The target is a pyocin immunity protein from Vibrionaceae: MNYLDFIGCTYQDLVKNPKFAALITGNVPSTMDGYTEEFYIRTFDNGLEFQFDANSSVLKLIVATNPNFFMGDLKNISSKELVHQMMGKPVESMLEKKVPVLGVVGAWDKYKSVNGHAIQVLYEVGSAKVKSVFYR

The starting binder is a nanobody, numbered sequentially along its chain: ELQLVESGGGLVQAGGSLTVSCAASGFTVSRYLMGWSRQAPGKERELVAYILRDGSTYYEDTVKGRFTISRDNAKNTLYLQMNSLKPEDTAMYYCARFNGKRPELAYWGQGTQVTVSG

Co-folded model of the target and the binder:
């Protein structure tokens, strides 16, 4: 399933879409503490998270945490080595870093999508295991 | 739509000064933790300065006393004033918006190049 097509759609339109509705069954939108310009909703199994702009209600970001939801060449890929083998050299990278006030930020690689979506692979703190993939 | 557009980079002589800017759209800069990072060729990206929602500022030790982060809320713009520049400050400088408890969700600009000669 290519749920990347949801990016750019409004929440109001997406709740009418049967595929989106099936993914979020029973879940309601939430906000992060102190960040009122965005809201998010997660799938029933918490494997996907959809983040929306609060003013426009447009979907801006998809966070995939379950490897089964990773798209294309990243599907079911769980290590940095395999990510590099399948996706090649990233266009941008960051190593794991402690950021005062914010805590430890895991390493990540960023790739340019041929479909116009930016792809960011986040690794777990202290390891080369894939934690999440961000689609924008 | 969310955008971060850096500008103001260029070539500057060692000991000189330069200010880079980050024009933000699609969100309000004062409602987020904002920061500057830099990346020299072949080096890791490093955070150099950030400003909290309450206006408090933080600096990496290598730039303390030389760099000043600020924001203009009316222009929705973040600034980094860099003084006493050294060749080691040569890097691509990136603006970032950080998302509180999930700093890995940061949005990054495309960067502006700062080159310090001498």
């Amino acid at each position: 399933m290519n749920y990347l097509d949801f990016i750019g759609c409004t929440y109001q339109d997406l709740v009418k879409n049967p595929k989106f509705a099936a993914l979020i069954t029973g879940n309601v939108p939430s906000t992060m503490d102190g960040y009122t310009e965005e809201f998010y909703i997660r799938t029933f199994d918490n494997g996907l998270e959809f983040q929306f702009d609060a003013n426009s209600s447009v979907l801006k970001l998809i966070v995939a945490t379950n490897p089964n939801f990773f798209m294309g060449d990243l599907k079911n890929i769980s290590s940095k080595e395999l990510v590099h083998q399948m996706m090649g050299k990233p266009v941008e990278s960051m190593l794991e870093k402690k950021v005062p006030v914010l805590g430890v930020v895991g390493a990540w690689d960023k790739y340019k999508s041929v479909n116009g979506h930016a792809i960011q692979v986040l690794y777990e703190v202290g390891s080369a295991k894939v934690k999440s993939v961000f689609y924008r | 739509e969310l955008q971060l557009v850096e500008s103001g980079g260029g070539l500057v002589q060692a000991g000189g000064s330069l200010t880079v800017s980050c024009a933000a759209s699609g969100f309000t800069v004062s409602r987020y933790l904002m920061g500057w990072s830099r990346q020299a060729p072949g080096k890791e990206r490093e955070l150099v300065a950030y400003i909290l929602r309450d206006g408090s500022t933080y600096y990496e030790d290598t730039v303390k006393g030389r760099f000043t982060i600020s924001r203009d809320n009316a222009k929705n713009t973040l600034y980094l004033q860099m003084n006493s520049l050294k060749p080691e400050d040569t890097a691509m400088y990136y603006c970032a918006r950080f998302n509180g408890k999930r700093p890995e969700l940061a949005y990054w600009g495309q960067g502006t190049q700062v080159t310090v000669s001498g």

Every structure and every effect on binding described here is a computational prediction, not a measurement.

## Step 1: Y32S

The starting binder has no reliable pose, so Tyr32 in its CDR1 has no assignable partners. Would you expect Y32S to help it engage the target? No, predicted engagement seems unaffected. The pose remains uncertain, and the starting design stays the running best.

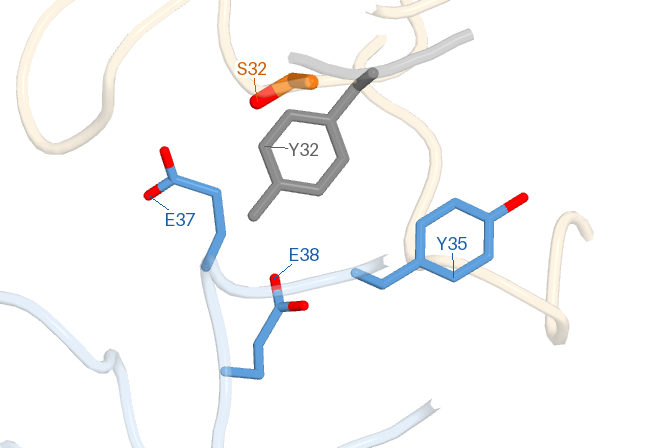
Y32S near target Tyr35, Glu37 and Glu38, with the old side chain gray, the new one orange and target residues blue. These views use one predicted model apiece and draw its polar contacts as dashes; only those that persist from model to model count as bonds in the text.

## Step 2: Y50K

Binder Tyr50, in CDR2, likewise has no defined contacts. After Y50K, how well does this binder bind? Probably less well than before. With neither pose dependable, contacts cannot explain why.

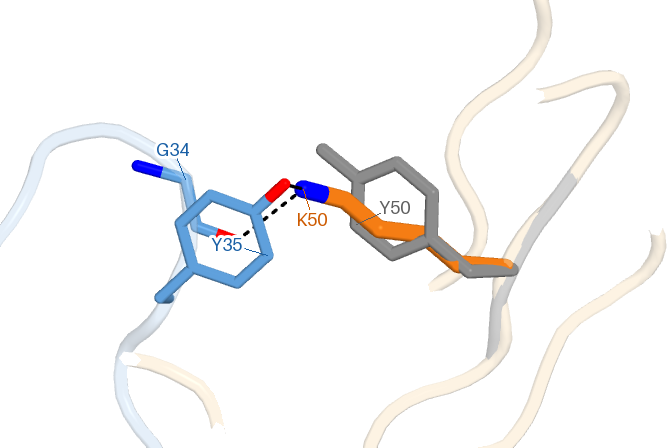
Y50K near target Gly34 and Tyr35, with the old binder overlaid on the new pose.

## Step 3: K101I

Binder Lys101, in CDR3, also lacks settled partners. Does K101I compromise binding relative to the running best? No, it is a predicted improvement, and it carries forward. A credible pose emerges, with Ile101 against target Met32, Tyr40 and Gln51. This partly nonpolar patch plausibly suits an uncharged side chain better than lysine.

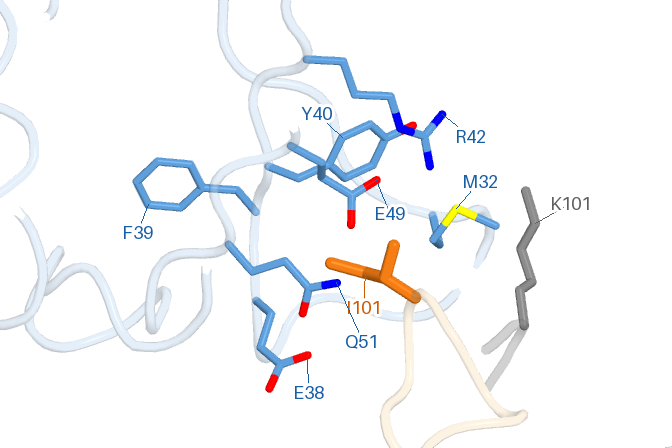
K101I near target Met32, Tyr40 and Gln51, with the old binder overlaid on the new pose.

## Step 4: Y58P+G100S+A106L

Binder Tyr58, in CDR2, rests on target Val101. In CDR3, Gly100 grazes target Met32, Tyr35 and Glu38, while Ala106 has no lasting partner. How does Y58P+G100S+A106L stack up against the running best on binding? Ahead of it, by prediction, so all three stay.

Pro58 meets target Pro100, Ser100 lies against target Tyr35 and hydrogen-bonds to Glu38, and Leu106 reaches target Met94. Binder Glu104 also gains a salt bridge to target Lys131. The added contacts may explain the gain, but no single substitution can claim it.

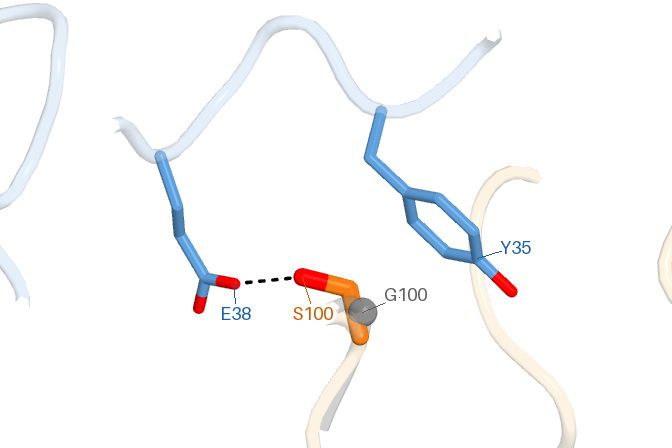
G100S beside target Tyr35 and Glu38.

## Step 5: Y50V+N99I+R102K

Binder Tyr50 covers target Val99 and Pro100. In CDR3, Asn99 hydrogen-bonds to target Gln51, while Arg102 salt-bridges target Glu49 and touches Val63 and Phe134, close to the target's like-charged Arg42. Does Y50V+N99I+R102K weaken the interaction? Yes, the modelled interaction weakens greatly. The pose becomes unreliable, so the cause is unclear, though valine offers less surface and isoleucine cannot make asparagine's hydrogen bond.

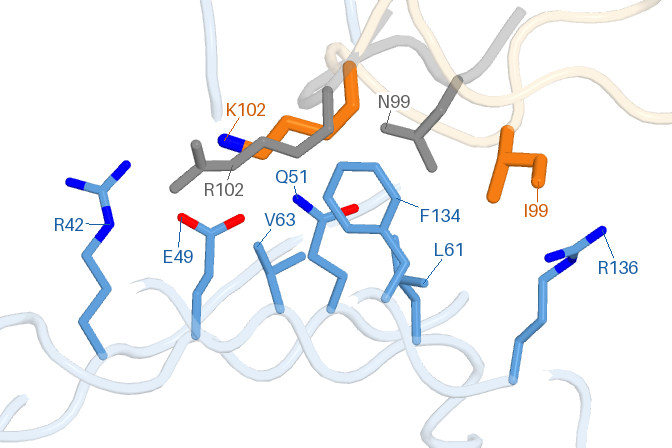
R102K and N99I near target Arg42, Glu49 and Gln51.

## Step 6: Y32H+I101F+R102V

Binder Tyr32 touches target Tyr35 and Glu38 and hydrogen-bonds to Glu37. Ile101 occupies the target's Met32 patch, and Arg102 pairs with target Glu49. Would Y32H+I101F+R102V bind less well than the running best? Yes, far less well, by prediction.

His32 retains only the hydrogen bond, Phe101 holds the patch and adds target Glu38, and Val102 keeps just the nonpolar contacts. Leaving target Glu49 unpaired may contribute, but the effects cannot be separated.

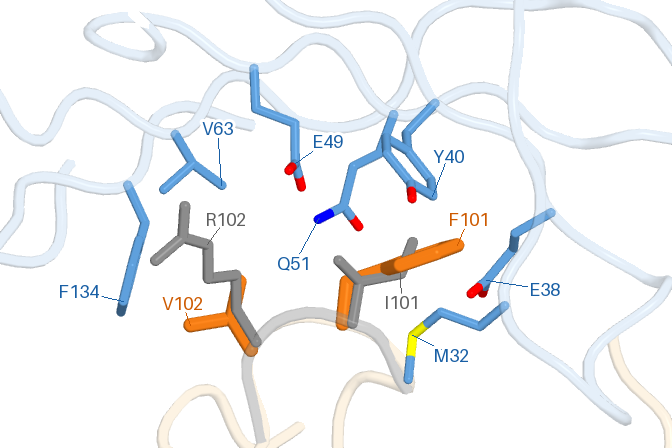
I101F and R102V near target Met32, Tyr40, Glu49 and Phe134.

## Step 7: F27T+R31T+Y107G

In CDR1, Phe27 brushes target Glu37, while Arg31 salt-bridges it and hydrogen-bonds to target Thr36. Tyr107, in CDR3, leans on target Arg136. Would you expect F27T+R31T+Y107G to help engagement? No, it is expected to hinder it. Both threonines hydrogen-bond to target Glu37, but Gly107 scarcely reaches Arg136, and the salt bridges from binder positions 31 and 104 disappear. Those losses may outweigh the new bonds.

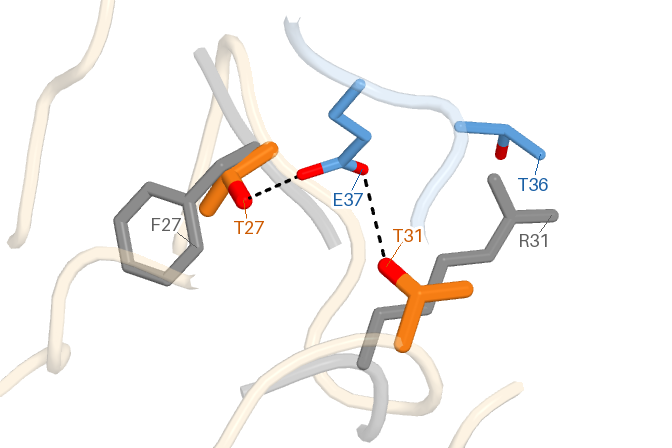
R31T and F27T beside target Thr36 and Glu37.

## Step 8: L105H

Binder Leu105, in CDR3, nestles among target Leu61, Gln120 and Phe134. After L105H, how well does this binder bind? Probably far less well than before. No trustworthy pose remains, suggesting that this largely hydrophobic site tolerates a polar ring poorly.

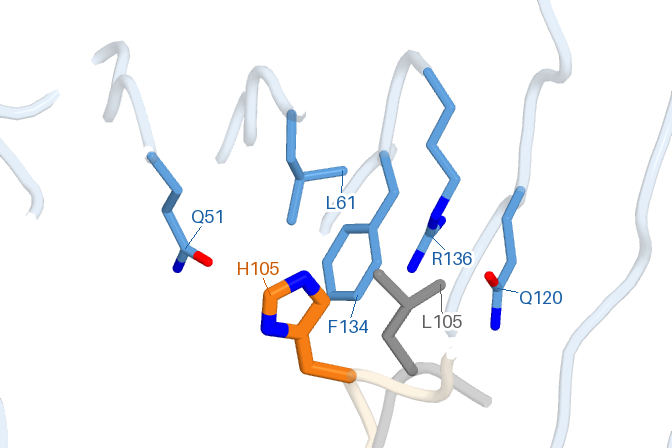
L105H near target Leu61, Gln120 and Phe134.

## Step 9: F98I+Y107L

In CDR3, Phe98 contacts target Val99 and Leu102, and Tyr107 lies along target Arg136. Does F98I+Y107L compromise binding relative to the running best? Yes, severely, in the prediction, and the binder loses its defined placement. Branched side chains may not replace the flat surfaces of these rings, although either substitution could be responsible.

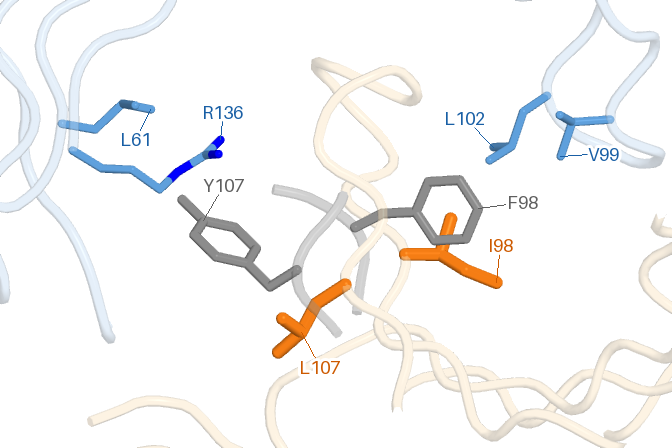
F98I and Y107L near target Val99, Leu102 and Arg136.

## Step 10: R31L+R102Y

Binder Arg31 and Arg102 still form salt bridges with target Glu37 and Glu49, respectively. How does R31L+R102Y stack up against the running best? Ahead of it on predicted binding, and both carry forward.

Leu31 rests against target Glu37. Tyr102 hydrogen-bonds to target Glu49 and keeps contact with Val63 and Phe134. Tyrosine plausibly satisfies the acid without bringing a positive charge near target Arg42, though this step does not isolate it.

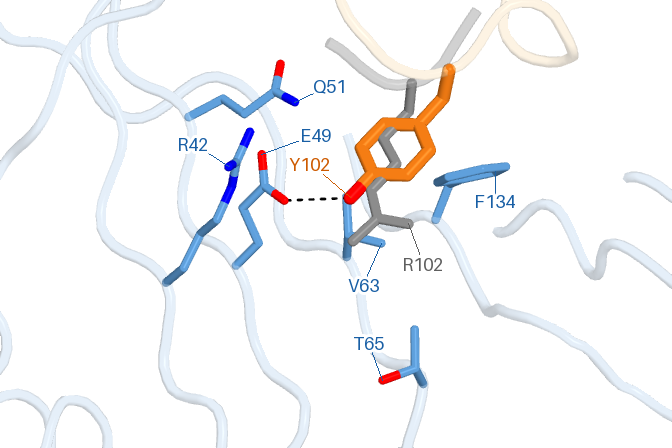
R102Y among target Arg42, Glu49, Val63 and Phe134.

## Step 11: R53M+L105F

Binder Arg53, in CDR2, touches target Gly34 and Tyr35, hydrogen-bonding to the glycine's backbone. Leu105 now contacts target Leu61, Phe134 and Arg136. Does R53M+L105F weaken the interaction? Yes, the computed interaction is much weaker. Met53 keeps only target Tyr35, while Phe105 retains leucine's partners and adds target Gln120. The lost hydrogen bond or crowding by the ring could be the cause.

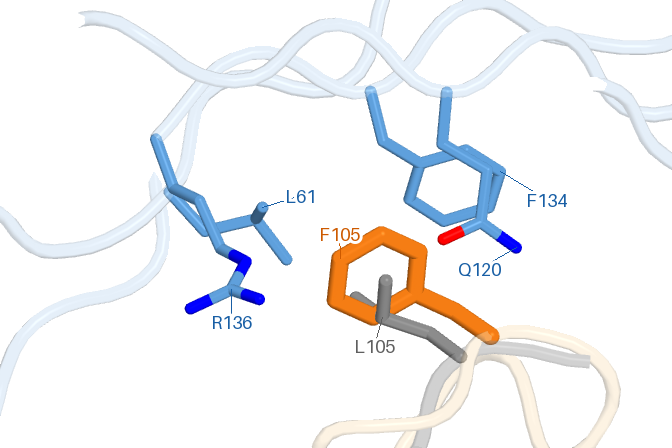
L105F among target Leu61, Gln120, Phe134 and Arg136.

## Step 12: I101H

Binder Ile101 sits against target Met32 and Tyr40. Would the I101H variant bind less well than the running best? No, it is predicted to bind better, and it becomes the running best. His101 preserves both contacts and hydrogen-bonds to target Arg42 and Glu49. Its ring seems to serve both the nonpolar patch and the charged residues beside it.

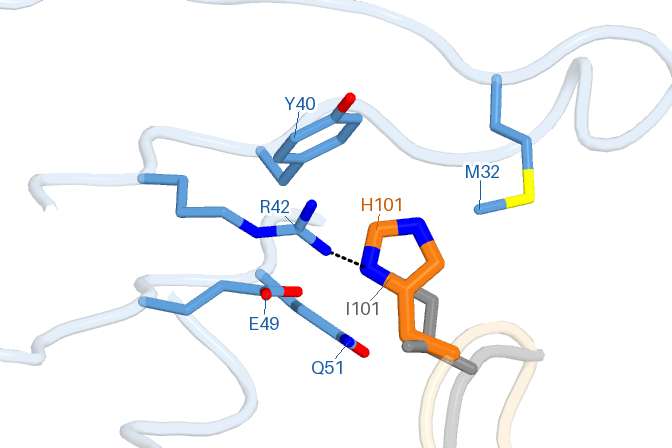
I101H among target Met32, Tyr40, Arg42 and Glu49.

## Step 13: T28M

Binder Thr28, in CDR1, hydrogen-bonds to target Glu37 through both backbone and side chain. Would you expect T28M to help engagement? No, the prediction is that it hinders it. Met28 keeps the backbone bond and lies against the glutamate, which apparently does not make up for the missing hydroxyl.

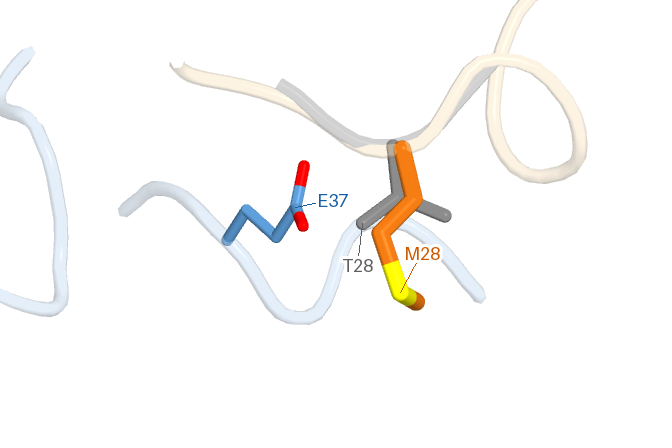
T28M beside target Glu37.

## Step 14: S100T+H101S

Binder Ser100 engages target Tyr35 and Glu38, while His101 spans target Met32, Tyr40, Arg42 and Glu49. After S100T+H101S, how well does this binder bind? Probably less well than before. Thr100 reproduces serine's contacts, but Ser101 only skims target Met32 and Gln51. Losing the ring is the likelier cause, though it is not tested alone.

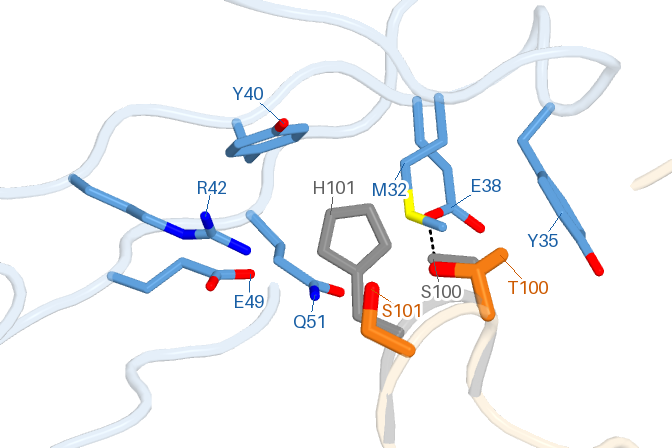
H101S and S100T near target Met32, Tyr35, Glu38 and Glu49.

## Step 15: Y102R

Binder Tyr102 hydrogen-bonds to target Glu49 and covers Val63 and Phe134. Does Y102R compromise binding relative to the running best? Yes, predicted binding falls sharply. Arg102 regains its salt bridge but again sits near target Arg42, and contacts shift around target Pro100 and Val101. This lone reversal shows that tyrosine matters in this design, possibly by avoiding charge repulsion.

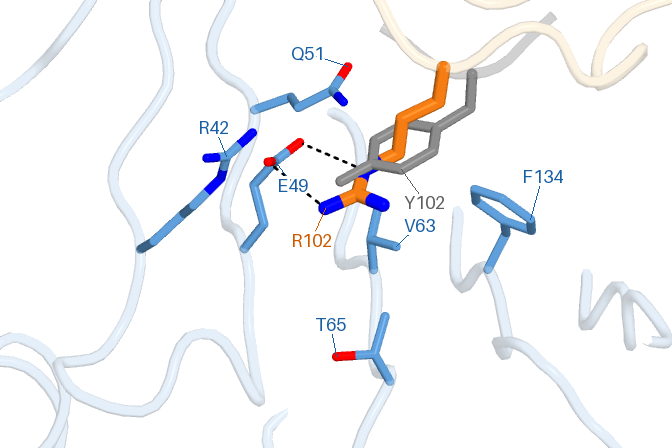
Y102R among target Arg42, Glu49, Val63 and Phe134.

## Step 16: P103L

Binder Pro103, in CDR3, touches target Leu102. How does P103L stack up against the running best? Behind it on predicted binding. Leu103 touches the same residue, so contacts do not explain the drop. Proline may help hold the loop's shape.

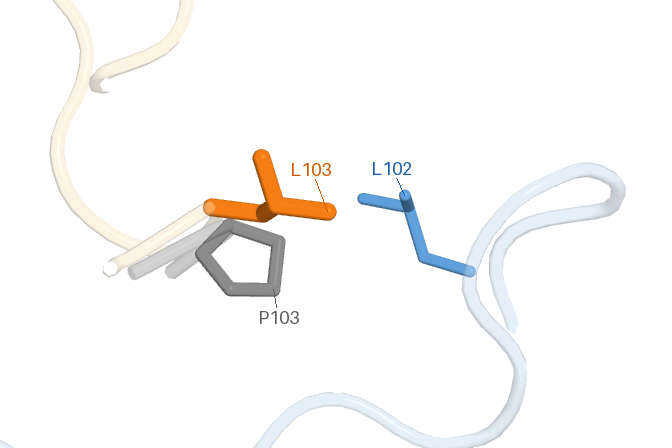
P103L beside target Leu102.

## What this target wants

The overall best comes from step 12 and carries R31L+Y58P+G100S+K101H+R102Y+A106L: ELQLVESGGGLVQAGGSLTVSCAASGFTVSLYLMGWSRQAPGKERELVAYILRDGSTPYEDTVKGRFTISRDNAKNTLYLQMNSLKPEDTAMYYCARFNSHYPELLYWGQGTQVTVSG

It is predicted to bind far better than the starting design, with a confidently modelled interface.

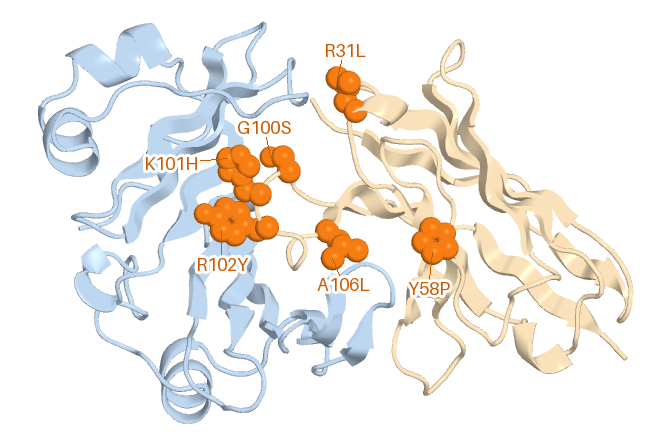
The final complex, with the target pale blue, the binder pale orange and side chains that differ from the start as orange spheres.

The predictions favor an interface led by CDR3. The clearest preferences are histidine at binder position 101, combining nonpolar contact with hydrogen bonds, and tyrosine at 102, engaging target Glu49 without a positive charge. They also favor proline at binder position 103, leucine at 105 against target Leu61 and Phe134, and, in CDR1, a hydroxyl at 28 for target Glu37.

Grouped substitutions give more tentative support to binder Arg53, Asn99 and Ser100 as hydrogen-bonding residues, and to aromatic rings at 50, 98 and 107. The predictions argue against lysine at binder position 101, arginine at 102 and a polar ring at 105, and against trading the hydrogen bond of Thr28 for bulk alone.